Substitutions in an antibody Fv directed at a helix-turn-helix protein

The target is a helix-turn-helix type 11 domain-containing protein from Thermoprotei.

Target sequence: MSERKTAKEIILEVLKKEKRPLSPKEIQKITGLNYNTIRGRLQDLKKAGLVVRTEKGWLYKEYAK

Starting Fv, with heavy chain (HC) and light chain (LC) each numbered sequentially: VH: QVQLVESGGGVVQPGGSLRLSCAASGFTFSKEHMHWVRQVPGKGLEWVAIIGYDGEYKYYADSVQGRFTISRDNSKKTLFLRMNSLRAEDTAVYYCAKTTPIGDGFHYWGQGTLVTVSS VL: DIQMTQSPSTLSASVGDRVTITCRASQGISNNLAWYQQKPGKAPKLLIYKASTLQSGVPSRFSGSGSGTEFTLTITSLQPEDFATYYCQQDDDLWTFGQGTKVEIK

Predicted starting complex, target first:
């Protein structure tokens, strides 16, 4: 049985695939996840060092170089 | 006025396949995420799948991953669920549903279509 | 995943009663919780989202409260049309529903 993706994993996948900064509203438009969830998970991902907040939105850390 | 109408349910043998459709009207279908949610006798409601507004992003419940495929045709305002390798536990009423604009709660539901998997 | 447990499973009440249904999450879900009403042969109807926000067109006798792991739905003066099954649903991490609470006429 395959593992279910979590909301956090979905958000990270979208940031990796889109390769540009995204606002929480853009992430909601792409994923359909609860808006509050998206904002909370972005903070969790930032704390984990996987994403950064830029002036144009949230970005997977590997693309911030 | 938002309307969602499911069709395609029926009786099918274990291991069989079935394709559900959901006809949508009363909103801009191509701008909305769409979901399938099922109601399993004795277990209640279970979210099944989501598809993004343009069909690019799709996610599934673990219970159906690899067996079910959600799809949409925006020109026909239609949502689909193709169900393969059906099991007895897939017996349920299947609803198409849509959340509020910011993803809070399922505001609109169809009437549901019954899928029965039995030998 | 996040498990949602409702109590009671069944509740008998009379018209005019104050009714309280509890929903407990297996982990913190902030206020990311919705309540639904379902009558036999019908789709669920959204009553409340964000734990306490009343959906448009839902009577004010319905209210929701709670955050974190414990939530309640309250009907302050039960009406004949309120005999139904009620479900909670978290949307903090994907979507998971409680098992339901049936409100029956005494």
């Amino acid at each position: 049985m395959s593992e279910r993706k979590t909301a956090k994993e979905i958000i990270l996948e979208v940031l990796k695939k889109e390769k540009r900064p995204l606002s929480p509203k853009e992430i909601q438009k792409i994923t359909g996840l609860n808006y509050n969830t998206i904002r909370g998970r972005l903070q969790d991902l930032k704390k984990a060092g996987l994403v950064v907040r830029t002036e144009k939105g949230w970005l997977y850390k590997e693309y911030a170089k | 006025q938002v309307q969602l109408v499911e069709s395609g349910g029926g009786v099918v043998q274990p291991g069989g396949s079935l394709r559900l459709s959901c006809a949508a009207s009363g909103f801009t279908f191509s701008k909305e995420h769409m979901h399938w949610v099922r109601q399993v006798p004795g277990k209640g409601l279970e979210w099944v799948a989501i598809i993004g507004y343009d069909g690019e992003y799709k996610y599934y419940a673990d219970s159906v991953q690899g067996r079910f495929t959600i799809s949409r045709d925006n020109s026909k305002k239609t949502l689909f669920l193709r169900m393969n390798s059906l099991r007895a536990e897939d017996t349920a009423v299947y609803y198409c549903a849509k959340t509020t604009p910011i993803g809070d709660g399922f505001h609109y539901w169809g009437q549901g279509t019954l899928v029965t998997v039995s030998s | 995943d996040i498990q949602m447990t409702q109590s009671p499973s069944t509740l008998s009440a009379s018209v005019g009663d104050r009714v309280t249904i509890t929903c407990r999450a297996s982990q913190g879900i902030s206020n990311n919780l919705a309540w639904y009403q379902q009558k036999p042969g019908k789709a669920p109807k959204l009553l409340i989202y964000k734990a306490s926000t009343l959906q448009s067109g839902v009577p004010s006798r319905f209210s929701g409260s709670g955050s974190g792991t414990e939530f309640t739905l309250t009907i302050t003066s039960l009406q004949p049309e309120d005999f139904a099954t009620y479900y909670c649903q978290q949307d903090d991490d994907l979507w998971t529903f409680g098992q339901g609470t049936k409100v029956e006429i005494k």

All structures and effects on binding described here come from computation, and none has been measured by experiment.

Changing LC asparagine 32 to tryptophan is predicted to be strongly unfavorable for binding. In the parent, meaning the best design so far, this CDR-L1 residue hydrogen bonds to target Asn34. The variant cannot be placed reliably on the target, perhaps because a bulky indole does not fit where a small amide made the bond.

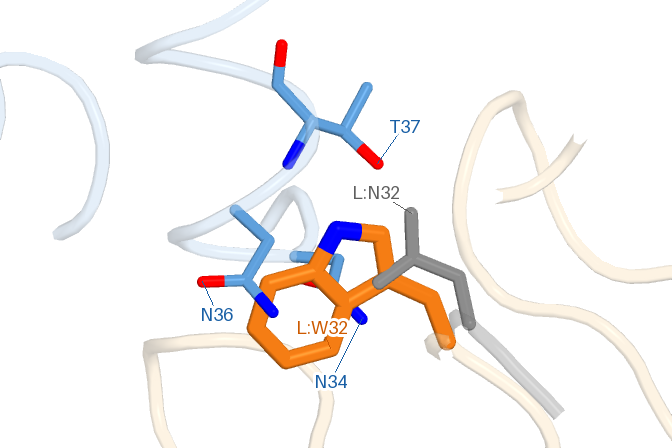
LC asparagine 32 (gray) to tryptophan (orange), overlaid on the parent's pose, with target Asn34, Asn36 and Thr37 in blue. These views use one predicted model apiece and draw its polar contacts as dashes; the text goes by what most predictions agree on, which may be fewer bonds.

With LC aspartate 93 changed to glutamine, the modelled binder appears to fall far short of the parent. LC Asp93, in CDR-L3, rests against target Thr6 and hydrogen bonds to the backbone of target Ala7. No dependable binding mode emerges with glutamine, suggesting that a longer, neutral side chain serves this backbone site poorly.

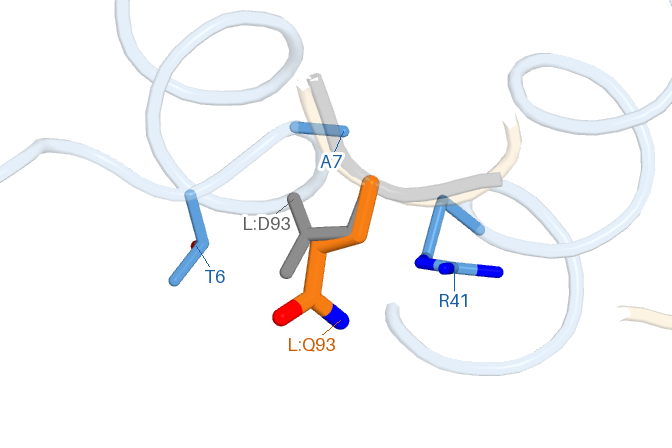
LC aspartate 93 to glutamine, overlaid on the parent's pose beside target Thr6, Ala7 and Arg41.

The binder with HC glycine 52 changed to leucine is expected to bind much more weakly than the parent. This CDR-H2 glycine only grazes target Ile30. The variant's position on the target is uncertain, and a likely reason is that there is too little room for a side chain.

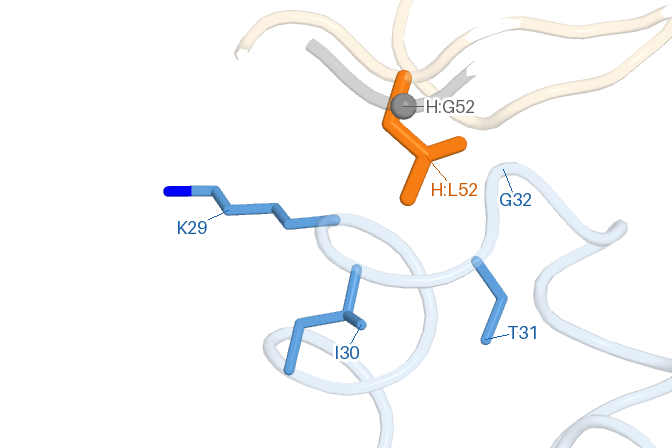
HC glycine 52 to leucine, with target Lys29, Ile30, Thr31 and Gly32.

Changing LC aspartate 93 to proline is computed to be highly unfavorable. Proline has no side-chain group to replace the hydrogen bond to target Ala7, and it constrains the loop. Either could explain why no convincing complex is found.

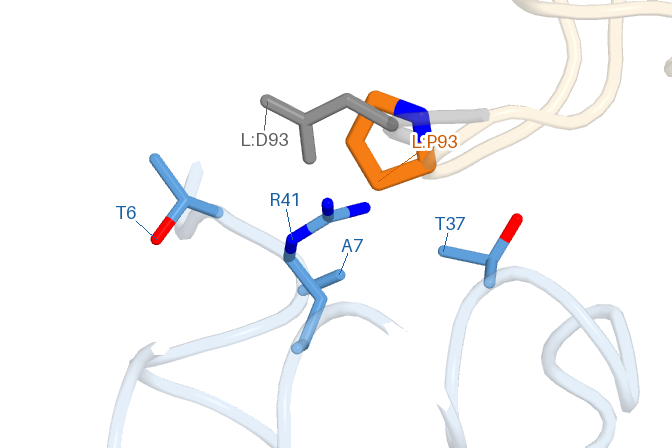
LC aspartate 93 to proline, near target Thr6, Ala7, Thr37 and Arg41.

With HC tyrosine 53 changed to glutamate, predicted binding drops far below that of the parent. The CDR-H2 tyrosine lies against target Lys29. Glutamate could in principle pair with that lysine, yet the variant has no reliable pose. The ring's packing probably matters more here than an opposite charge.

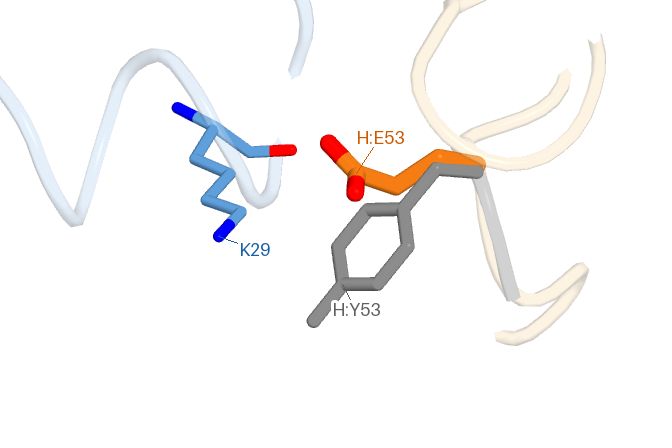
HC tyrosine 53 to glutamate, beside target Lys29.

The binder with LC aspartate 91 changed to asparagine is predicted to outbind the parent. The CDR-L3 aspartate touches and hydrogen bonds to target Asn34, while its backbone bonds to target Thr37. Asparagine keeps both bonds and adds a backbone bond to target Asn34, and HC Ile102 gains packing against target Tyr35. An amide both donates and accepts hydrogen bonds, which may make it a better partner for another amide. This variant becomes the parent.

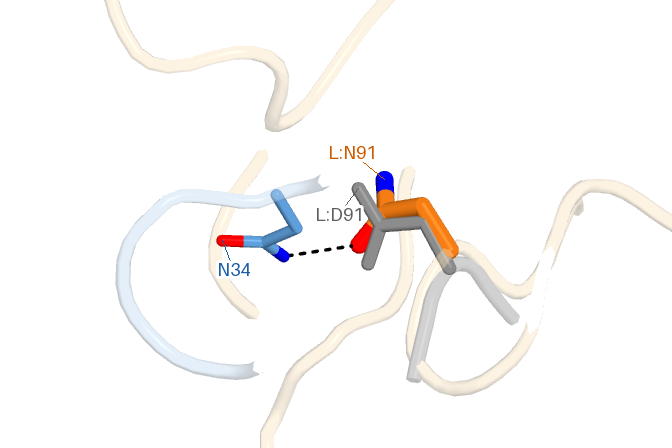
LC aspartate 91 to asparagine, beside target Asn34.

Changing HC glycine 103 to threonine is predicted to be unfavorable. The CDR-H3 glycine brushes target Gln28, Gly32, Leu33 and Asn34, whereas threonine makes no lasting contact. Although some packing appears elsewhere, neighboring HC Ile102 loses both its backbone-to-backbone hydrogen bond and its packing with target Tyr35. Glycine may permit the loop shape these contacts require.

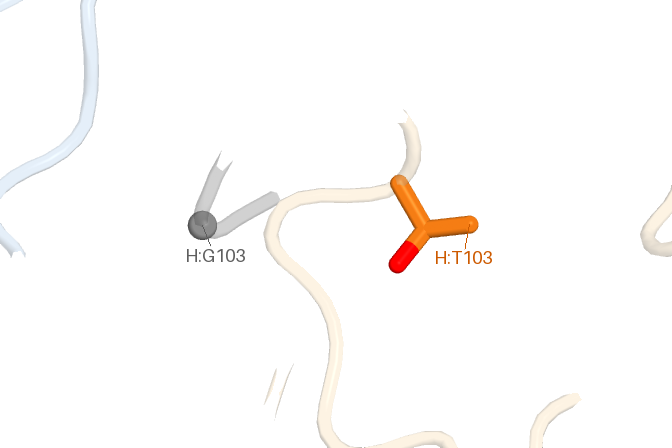
HC glycine 103 to threonine, with the parent overlaid on the variant's pose and no target residue near enough to draw.

With LC leucine 94 changed to glutamate, the binder is expected to underperform the parent by a wide margin. The CDR-L3 leucine packs against target Arg4, and the variant yields no trustworthy complex. A salt bridge is conceivable, but the site seems to prefer a nonpolar surface.

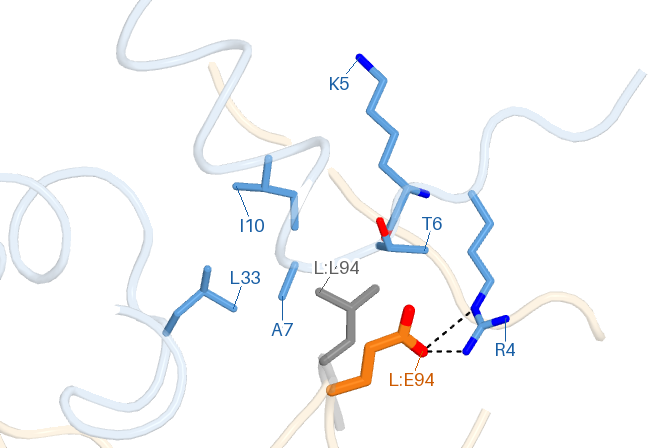
LC leucine 94 to glutamate, among target Arg4, Lys5, Thr6, Ala7, Ile10 and Leu33.

The binder with HC glycine 52 changed to tyrosine is computed to be far weaker than the parent. The new ring reaches target Ile30 and Thr31, and HC His33 gains contacts there too. However, HC Ile50 and Tyr53 lose their packing against target Gly32 and Lys29, respectively, and HC Tyr57 loses its hydrogen bond to target Glu18. Bulk here seems to displace the surrounding CDR-H2 residues, which would also fit the leucine result.

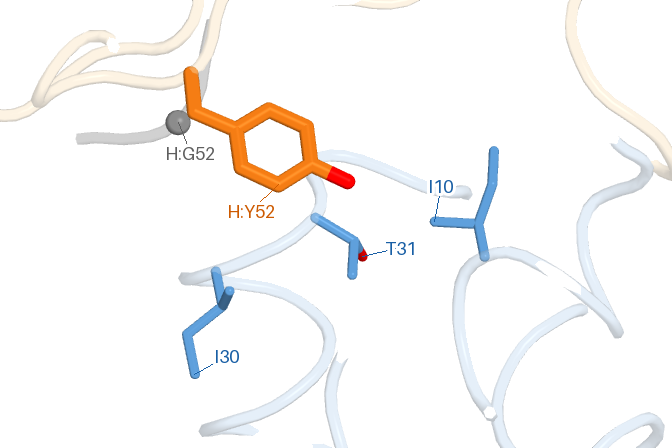
HC glycine 52 to tyrosine, with target Ile10, Ile30 and Thr31.

Changing HC glycine 103 to tyrosine is modelled as strongly unfavorable. The ring packs against target Gln28, but HC Ile102 again loses its hydrogen bond and packing with target Tyr35. The new contact is apparently a poor exchange for these.

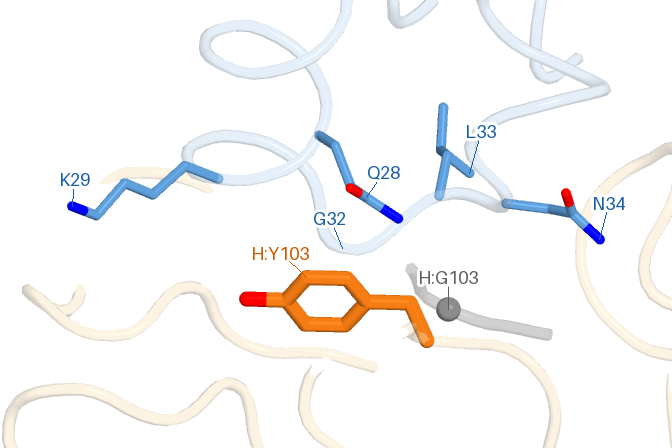
HC glycine 103 to tyrosine, with target Gln28, Lys29, Gly32, Leu33 and Asn34.

With LC lysine 50 changed to threonine, the binder is predicted to underperform the parent. The CDR-L2 lysine just reaches target Asn36, and the shorter threonine has no consistent target contact. So small a difference does not clearly explain the loss.

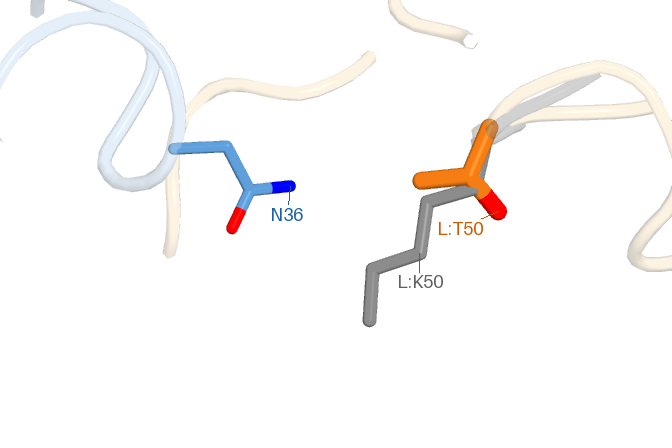
LC lysine 50 to threonine, near target Asn36.

The binder with HC glycine 103 changed to histidine falls far behind the parent in predicted binding. Histidine finds no steady partner, the contacts between HC Ile102 and target Tyr35 disappear, and LC Asp1 stops packing against target Arg4. Three different side chains have now broken the same CDR-H3 contacts, which points to a need for glycine's small size or flexibility.

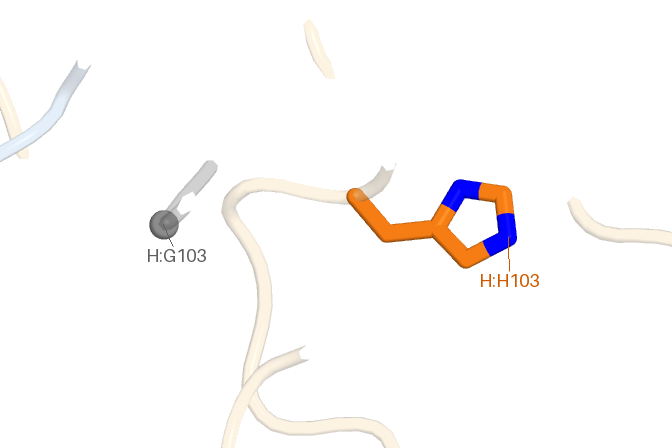
HC glycine 103 to histidine, with the parent overlaid on the variant's pose and no target residue within drawing range.

Changing HC glutamate 56 to arginine is predicted to be favorable. In the starting design this CDR-H2 glutamate pairs with target Lys17 but lies near the like charge of target Glu18, and in the parent it has no stable contact. Arginine forms a salt bridge with target Glu18. That attraction plausibly outweighs the loss of the LC Asp1 contacts with target Arg4 and the LC Asn91 backbone bond to target Thr37. The variant, carrying LC Asn91 and HC Arg56, becomes the parent.

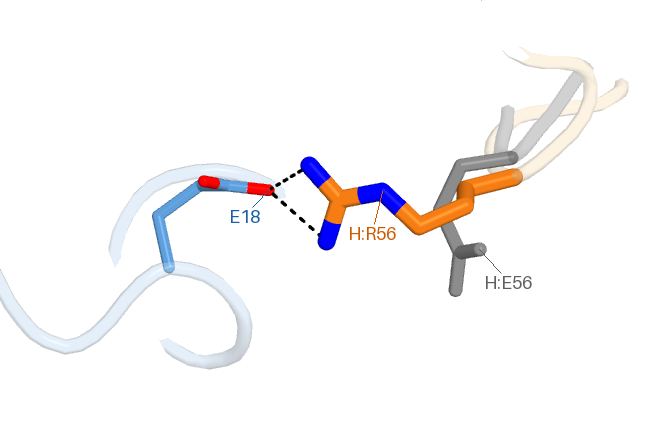
HC glutamate 56 to arginine, beside target Glu18.

With HC tyrosine 59 changed to leucine, the modelled binder appears roughly to match the parent. Leucine keeps this CDR-H2 position's contact with target Ile10 but gives up the packing and hydrogen bond with target Glu13. The HC Arg56 salt bridge also goes, and HC Tyr57 shifts its packing, while LC Asp1 and Asn91 regain bonds to target Arg4 and Thr37, respectively. Gains and losses seem to cancel, and the parent keeps its tyrosine.

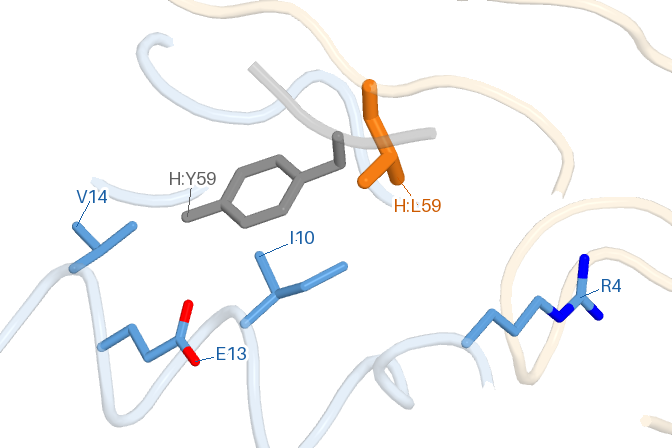
HC tyrosine 59 to leucine, with target Arg4, Ile10, Glu13 and Val14.

The binder with HC histidine 33 changed to proline is expected to outbind the parent. In the parent this CDR-H1 histidine packs only against target Gly32, whereas proline also meets target Lys29. HC Tyr53 gains a backbone-to-backbone hydrogen bond with that lysine, HC Asp62 bonds to target Ser2, and LC Asp1 forms a salt bridge with target Arg4, although HC Tyr59 loses its packing against target Glu13. The compact ring may let the end of the target helix settle closer. This substitution is kept.

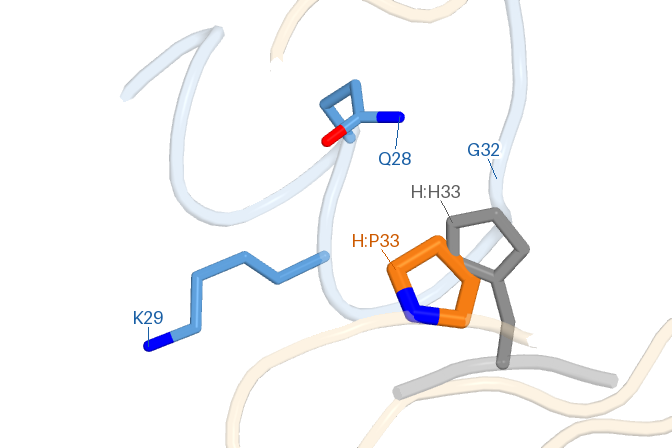
HC histidine 33 to proline, with target Gln28, Lys29 and Gly32.

The best design combines LC Asn91, HC Arg56 and HC Pro33. Its interface is modelled with confidence, and it is predicted to bind far better than the starting Fv.

Final sequence: VH: QVQLVESGGGVVQPGGSLRLSCAASGFTFSKEPMHWVRQVPGKGLEWVAIIGYDGRYKYYADSVQGRFTISRDNSKKTLFLRMNSLRAEDTAVYYCAKTTPIGDGFHYWGQGTLVTVSS VL: DIQMTQSPSTLSASVGDRVTITCRASQGISNNLAWYQQKPGKAPKLLIYKASTLQSGVPSRFSGSGSGTEFTLTITSLQPEDFATYYCQQNDDLWTFGQGTKVEIK

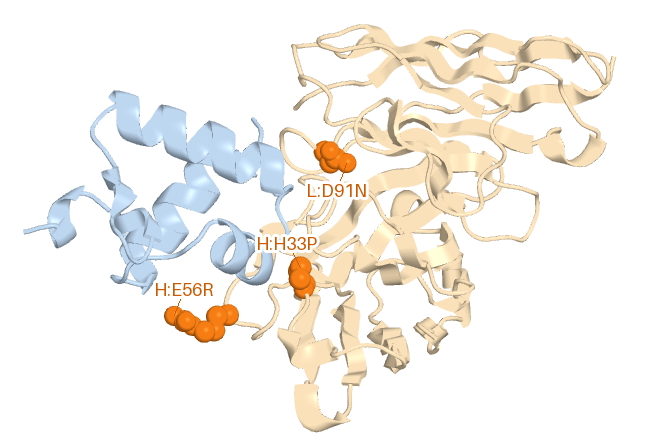
The final complex, with the target in pale blue, the binder in pale orange and the substituted side chains as orange spheres.

Against this target, the predictions favor a close fit along the stretch from target Lys29 to Tyr35. Compact HC Pro33 and aromatic HC Tyr53 meet target Lys29, while hydrophobic HC Ile50 and LC Trp95 cover target Gly32 and Leu33. The small amides of LC Asn32 and Asn91 bond to target Asn34, and HC Ile102 holds target Tyr35.

Farther out, they favor a positive charge at HC 56 opposite target Glu18, with HC Tyr57 along the same helix and either tyrosine or leucine at HC 59. LC Asp92 pairs with target Arg41, while a short acid at LC 93 and a nonpolar side chain at LC 94 suit the target's N-terminal segment. The predictions argue against adding side chains at HC Gly52 or Gly103, enlarging LC Asn32, shortening LC Lys50, replacing LC Asp93, or trading the packing of HC Tyr53 or LC Leu94 for glutamate merely because a basic target residue lies nearby.